Mutating a nanobody against a DUF1844 domain-containing protein

The target, a DUF1844 domain-containing protein from a Myxococcales bacterium: MTDQSKTKKSEGSSIDFSGFVLSLAQSAAIDLGDAPHKDTGKVERDLPQAKQTIDILHLLRAKTQGNLDGDETRLLDGLLYQLQISFVEAQQLKK

The starting nanobody: QVQLVESGGGSVQAGGSLRLSCAASGNTSRVRTMGWFRQGPGKEREGVASILVGFDITYYTDSVKGRFTISQDNAKNTIYLQMNSLKPEDTAMYFCAGSRRYEYGGLSESDAAYWGRGTQVTVSS

The two are predicted to dock like this:
């Protein structure tokens, strides 16, 4: 059993903030065409949906300001950065 | 076009340590999870440890918890596996793998898009 007592737990499949934002980031990555769907293995792009999910992550960042620990803050900020770059690249591949 | 190259394998006596490295090259910007798998003699390949690239979020299979540590150097596009307190049961071909997915709770073999050639680890009693 992993000992992550200083950080948010992932023990027993309980949902914590890090797991929640990662699930949203995963959904965005799939809709960007950057990652396959787990069940089908297919890569499908839906940029309007990807943008909506990224906007939800931005909203979460704004609403949780001042209430996240350092690890949570770095994760959310890093995910938004990665996804924004991917979104811009996906827009430019649209032809 | 991501290439993964492992190094650091070898032979060691039980109780010893080894450190594996896996360097990623090519278009690595969409590699979101990296990790290690192993395949022992006559066994199926199994996940060992994984890490979200750019984050300190890790996963370990139960049999290596407390003995193995995965880490990363993002400037070098490299992950490491520090293997301490090695046991003969750890003898296996170790493979580096990468995924375009965020894999919270471990990298699954089916989600890995990129694989290294593997490096042999042999632990003698």

Every structure and binding effect described here was computed, and nothing was measured. Residues are numbered sequentially along each chain, without an antibody numbering scheme, and all mutations are in the nanobody.

The site combined a helical surface with an adjoining loop. On the helices, target residues L22, A25, L75 and L79 formed a hydrophobic patch, covered by the nanobody's L52, F55 and I57 from CDR2 and Y102 and Y104 from CDR3. The loop offered charges of both signs. Target D34 made salt bridges with R30 and R32 of CDR1, and target K38 made one with D111 of CDR3. The nanobody's R100 and R101 hydrogen-bonded to the loop's backbone. Each round began from the best design so far, the parent, and was compared with it.

Round 1. T58G, R101H and L107I together were predicted to bind far better than the starting design. H101 kept the arginine's packing against target Q26, P36 and K38 and its hydrogen bond to the P36 backbone, and added target I30 and A35. Elsewhere, the nanobody's E103 gained a salt bridge to target K38, while some packing on target D34 was lost. A compact ring may suit this partly hydrophobic spot better than a long, positive side chain beside a lysine. Positions 58 and 107 made no steady contact before or after, but could have contributed indirectly. All three mutations were carried forward.

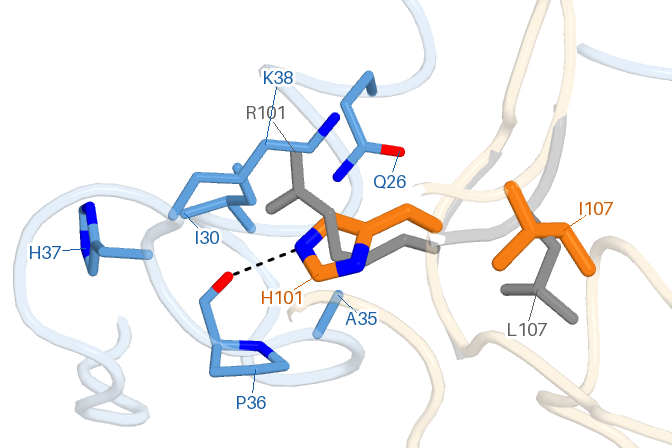
R101H and L107I with target Q26, I30, A35, P36 and K38, showing old side chains in gray, new ones in orange and target residues in blue. Each close-up shows one of several predicted models, with close polar atoms joined by dashes; the description keeps to bonds found in a majority of the models.

Round 2. With R32Q, I57S and Y102L, the nanobody was much less likely to bind, by the model, and could not be placed reliably. In the parent, R32 paired with target D34, I57 touched target L75, and Y102 lay on the hydrophobic patch while hydrogen-bonding to target Q82. Giving up a charge and hydrophobic bulk together was probably too much. The parent stayed.

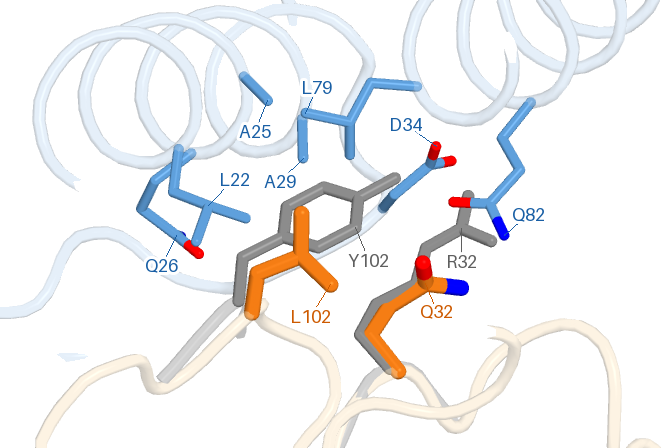
Y102L and R32Q, laid onto the parent's pose, with target L22, A25, D34, L79 and Q82.

Round 3. H101Y was expected to enhance affinity. The tyrosine packed against target Q26, I30, A35 and K38 and kept the hydrogen bond to the P36 backbone. Packing on P36 itself disappeared, as did the salt bridge from nanobody E103 to target K38, so the contacts alone do not explain the gain. Perhaps the larger ring covered the same surface more fully. This variant became the parent.

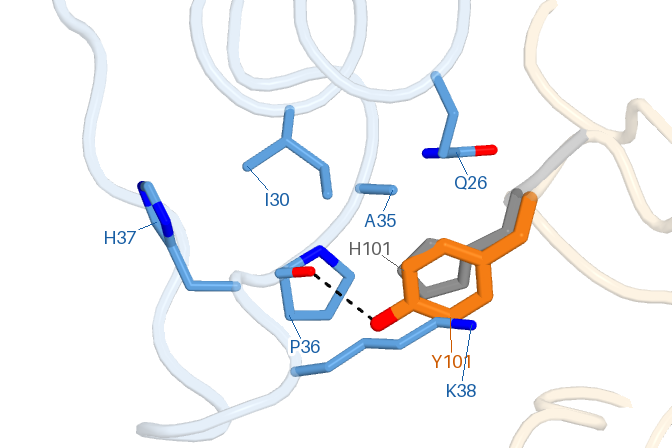
H101Y beside target Q26, I30, A35, P36, H37 and K38.

Round 4. The combination of R100H, Y101A and Y104I was predicted to bind far worse, and yielded no trustworthy complex. The parent's R100 and Y101 had both hydrogen-bonded to the target loop's backbone, while Y104 lay across target D16, S18, G19 and L22 and hydrogen-bonded to D16. CDR3 presumably lost its hold in both places, and the mutations were dropped.

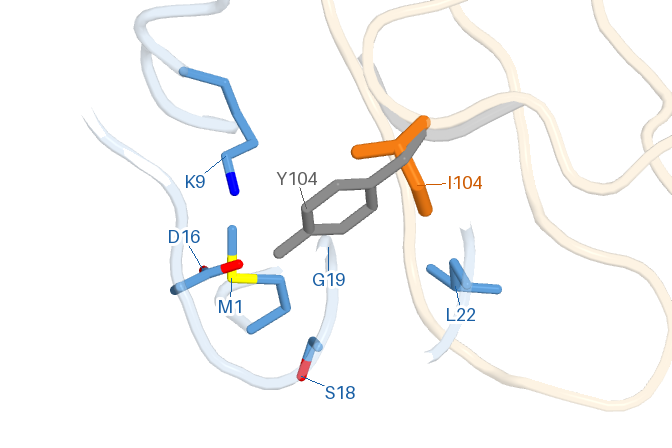
Y104I, laid onto the parent's pose, with target D16, S18, G19 and L22.

Round 5. F55W, Y101K and Y104T were expected to reduce affinity sharply. The nanobody adopted a different pose, with W55 against target G19, L22, S23 and Q26, and T104 against target G78 and L79, where F55 had been. K101 ended up near target R74, an unfavorable meeting of positive charges. The original aromatic residues may together have set the nanobody's orientation, and they were retained.

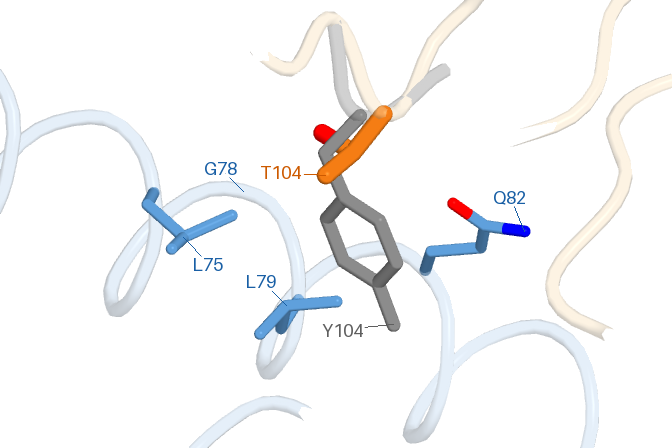
Y104T with target L75, G78, L79 and Q82, the parent laid onto the variant's pose.

Round 6. Y102H alone made binding much less likely, by the model. Histidine preserved the hydrogen bonds to target Q26 and Q82 and the packing on L22 and A25, but no longer packed against Q26 or L79. The pose shifted, and nanobody F55 came away from target Q82. Since those hydrogen bonds survived, the tyrosine's larger, more hydrophobic ring was probably what mattered. Y102 stayed.

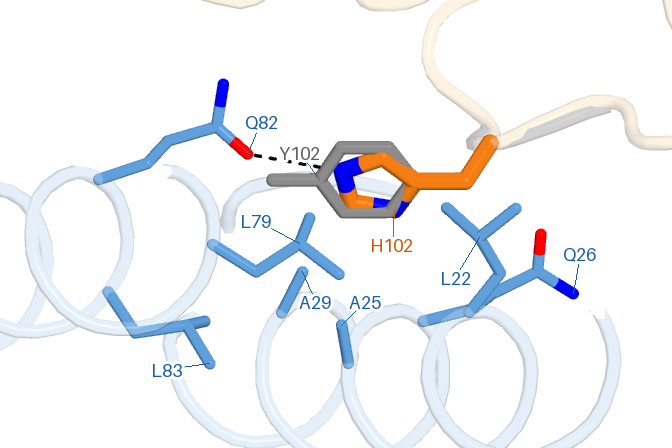
Y102H among target L22, A25, Q26, L79 and Q82.

Round 7. I57M was predicted to bind about as well as the parent. Methionine rested on target L75 just as isoleucine had, suggesting that this hydrophobic contact can accommodate either a branched or an unbranched chain. The mutation was not carried forward.

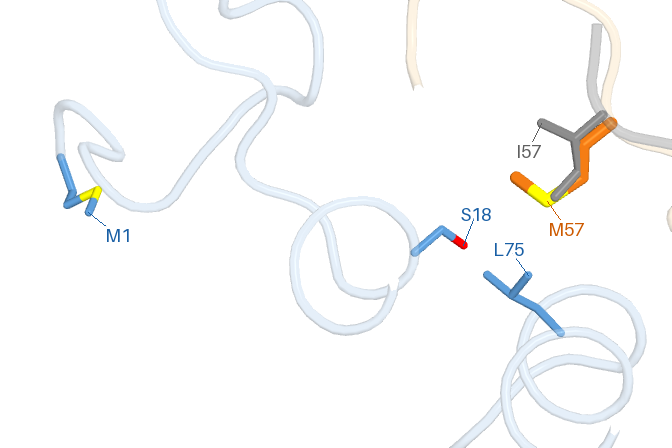
I57M with target M1, S18 and L75.

Round 8. A variant carrying L52V, Y101L and Y104L was predicted to bind much worse. The shorter V52 no longer reached target L22. L101 still found target I30 and A35 but lost K38 and the hydrogen bond to P36, while L104 touched only target L22 and S23. The pose shifted, and nanobody Y102 lost its backbone hydrogen bond to target Q26. Hydrophobicity alone seemed insufficient without the original reach and polar groups, and the parent was kept.

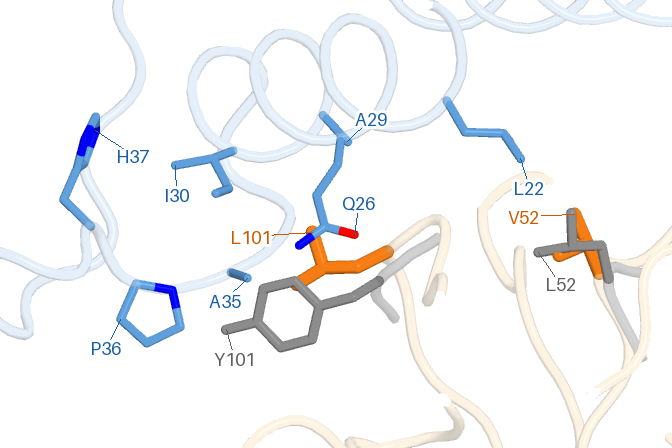
Y101L and L52V with target L22, Q26, A29, I30, A35 and P36.

Round 9. R30S, Y102L and Y104L left the nanobody far less likely to bind, by the model, with no dependable placement. Serine could not reproduce the salt bridges from R30 to target D34 and E89, nor could leucine side chains hydrogen-bond to target Q82 and D16. Any of these losses could have contributed, and none of the mutations was kept.

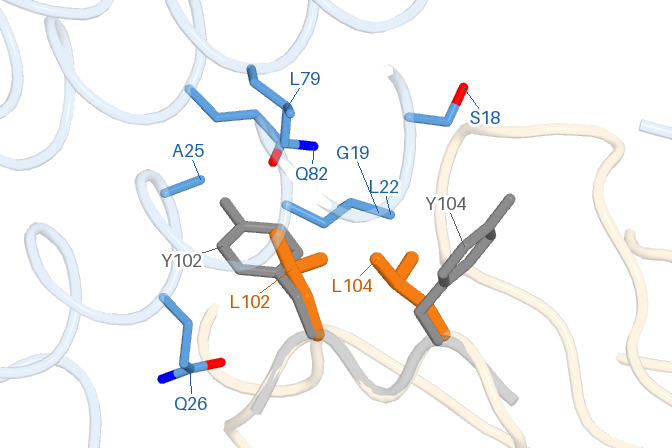
Y102L and Y104L, laid onto the parent's pose, with target G19, L22, A25, L79 and Q82.

Round 10. R30S by itself was expected to reduce affinity. The arginine had spanned target D34 in the loop and E89 on a helix, and also hydrogen-bonded to target S86. Serine made no lasting contact. This acidic edge of the site appeared to call for a long, positively charged side chain, and R30 remained.

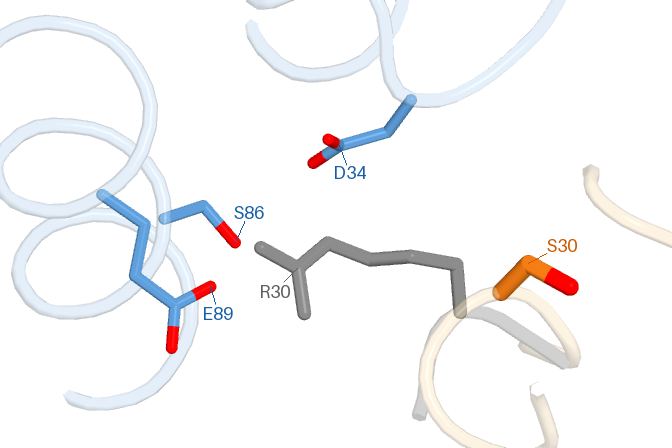
R30S with target D34, S86 and E89.

Round 11. The R32N variant was predicted to bind worse. The shorter, neutral asparagine lost both the salt bridge to target D34 and the hydrogen bond to target S86. Nanobody R30 also lost its contacts with S86, so R32 may have helped to position its neighbor. The arginine was retained.

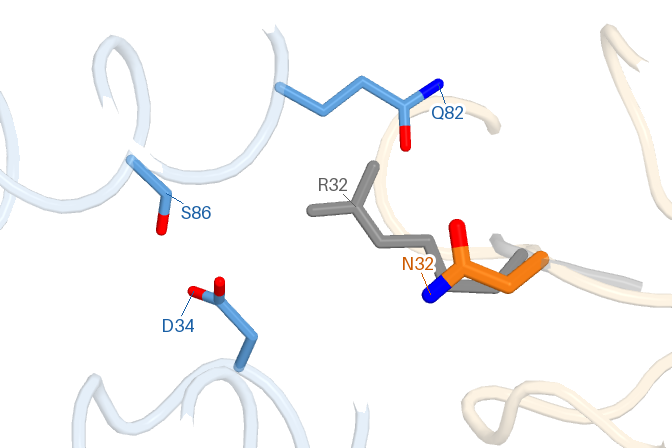
R32N with target D34, Q82 and S86.

Round 12. D111N made the nanobody less likely to bind, by the model. Aspartate had formed a salt bridge with target K38, whereas asparagine only grazed that lysine. The two side chains are nearly the same size and shape, which points to the negative charge as the useful feature. The parent stood.

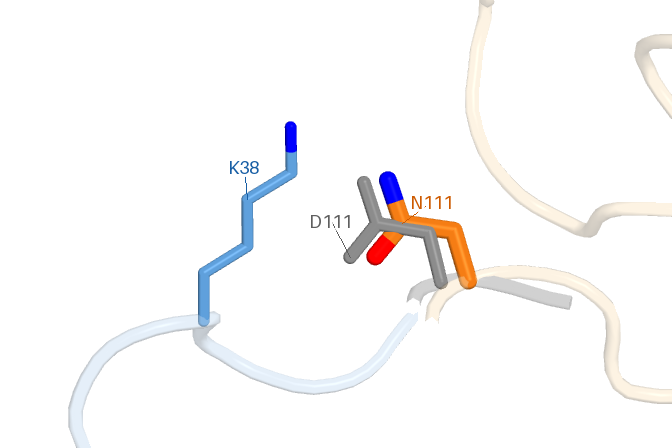
D111N beside target K38.

Round 13. Y59W, Y101Q and Y104W were expected to reduce affinity greatly, and no convincing complex emerged. Y59 had made no steady contact, so the likelier causes were removing the ring beside target I30 and A35 or enlarging the one over target G19. An indirect effect of W59 could not be excluded. The variant was set aside.

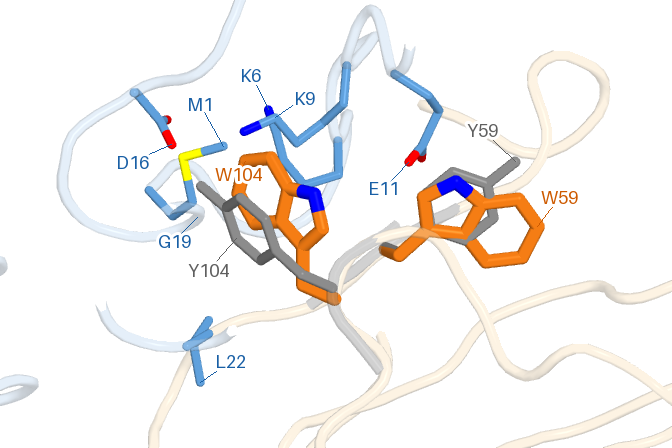
Y104W and Y59W, laid onto the parent's pose, with target residues including K9, D16, G19 and L22.

Round 14. With F55V, Y101W and Y104V, the nanobody was predicted to bind far worse, and its position was uncertain. F55 had lain over target G78 and Y104 over target G19. Glycine leaves a shallow hollow on a helix that a flat ring can fill, and valine may have been too short to do so. The tryptophan's effect could not be separated from this. The parent was unchanged.

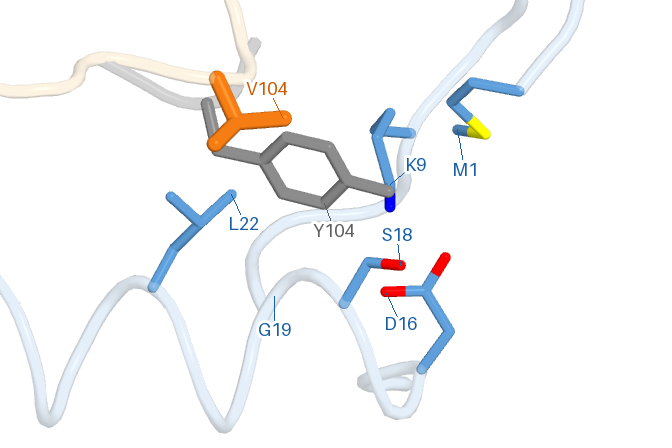
Y104V, laid onto the parent's pose, with target D16, S18, G19 and L22.

Round 15. Combining R30S, Y101A and Y102L made binding far less likely, by the model, and gave no reliable pose. R30S had already been unfavorable alone. Removing the adjacent tyrosines, which had linked the target's loop to its hydrophobic patch, presumably compounded the loss. These mutations were discarded.

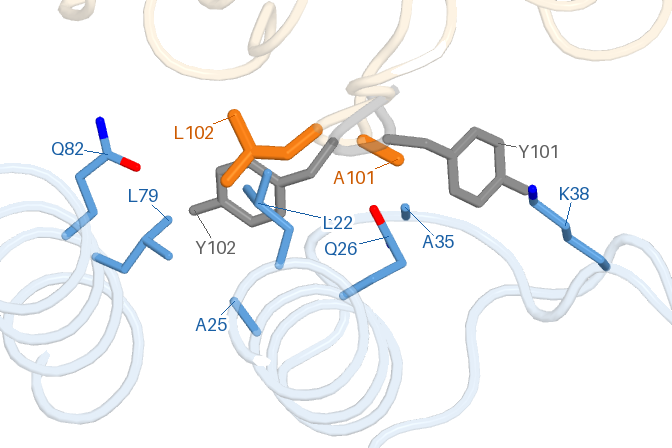
Y102L and Y101A, laid onto the parent's pose, with target L22, Q26, A35, K38, L79 and Q82.

Round 16. G58Y was expected to leave affinity essentially unchanged. Neither glycine nor tyrosine made a persistent contact with the target, which probably explains why so large a change in size mattered so little. The parent kept G58.

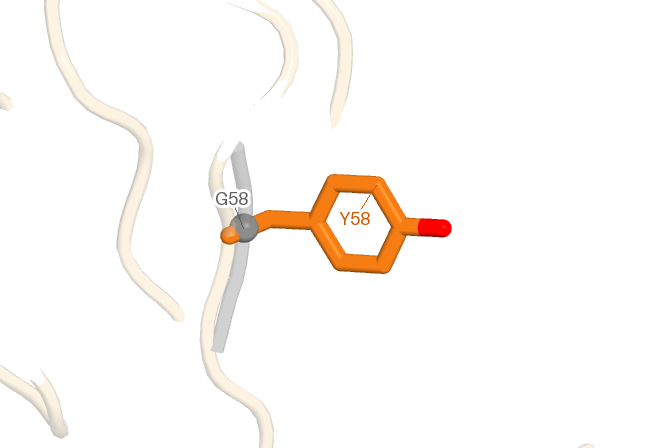
G58Y, with no target residue close enough to be drawn.

Round 17. G58W, Y102L and Y104D were together predicted to bind worse. L102 held on to target L22, A25 and Q26 but lost L79 and the hydrogen bonds to Q26 and Q82. D104 retained only target L22, and its charge seemed a poor match for nearby target D16. Both CDR1 arginines lost their hydrogen bonds to target S86. W58 picked up a contact with target K8, though whether that made this setback smaller than the others involving Y102L is unclear. The variant was not adopted.

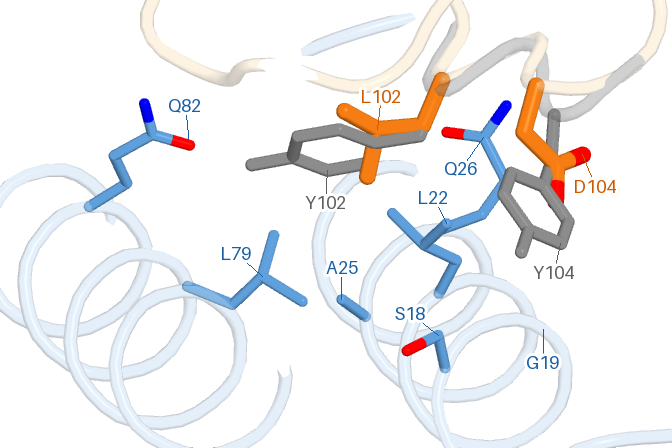
Y102L and Y104D with target S18, G19, L22, A25, Q26, L79 and Q82.

Round 18. R32Q, R100V and Y104W were expected to reduce affinity by a large margin. Q32 lost the salt bridge to target D34, and V100 lost the hydrogen bond to that residue's backbone, leaving each with only glancing contacts. The pose shifted, and nanobody R30 lost its own salt bridge to D34. W104 reproduced the tyrosine's contacts, so the damage more plausibly arose around the target loop. The parent was retained.

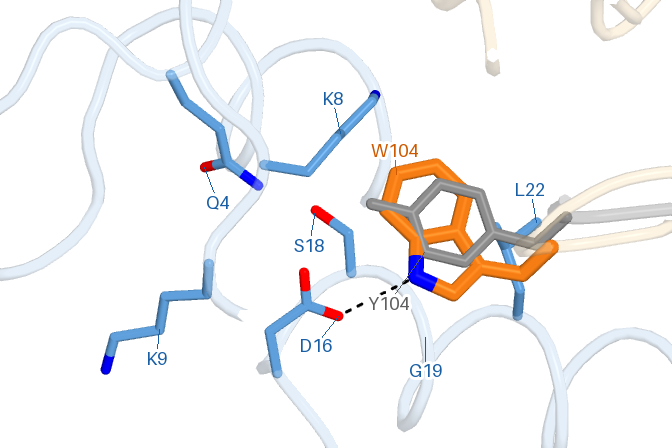
Y104W with target K8, K9, D16, S18, G19 and L22.

The best design came from round 3. It carried T58G, R101Y and L107I relative to the starting nanobody and was predicted to bind far better than it, with a confidently modelled interface.

Its sequence: QVQLVESGGGSVQAGGSLRLSCAASGNTSRVRTMGWFRQGPGKEREGVASILVGFDIGYYTDSVKGRFTISQDNAKNTIYLQMNSLKPEDTAMYFCAGSRYYEYGGISESDAAYWGRGTQVTVSS

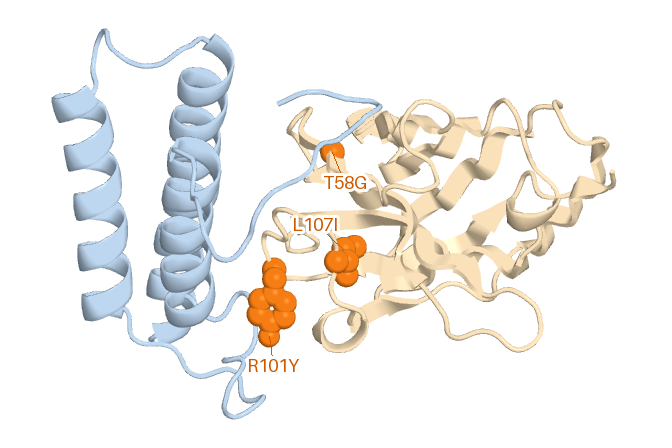
The whole final complex, with the target pale blue, the nanobody pale orange and the side chains that differ from the start as orange spheres.

Against this target, the predictions favor aromatic rings spread over the helices and the edge of the loop. At nanobody position 101, against target Q26, I30, A35 and K38, they prefer tyrosine to histidine. They do so more strongly at 102, where tyrosine reaches from target L22 to L79 and hydrogen-bonds to Q82. The nanobody's F55 and Y104, each lying over a helical glycine, also look worth keeping, as do L52 on target L22 and R100 on the loop backbone, although these were only ever mutated in combination.

Around that core, the predictions favor complementary charges: arginines at nanobody positions 30 and 32 for the acidic edge formed by target D34 and E89, and aspartate at 111 for target K38. There is room to vary at position 57, which accepted isoleucine or methionine, and at 58, which accepted glycine or tyrosine. The changes to avoid, by the model, are neutralizing any of those three charges, trading the interface rings for smaller side chains, and disturbing several of these anchors at once.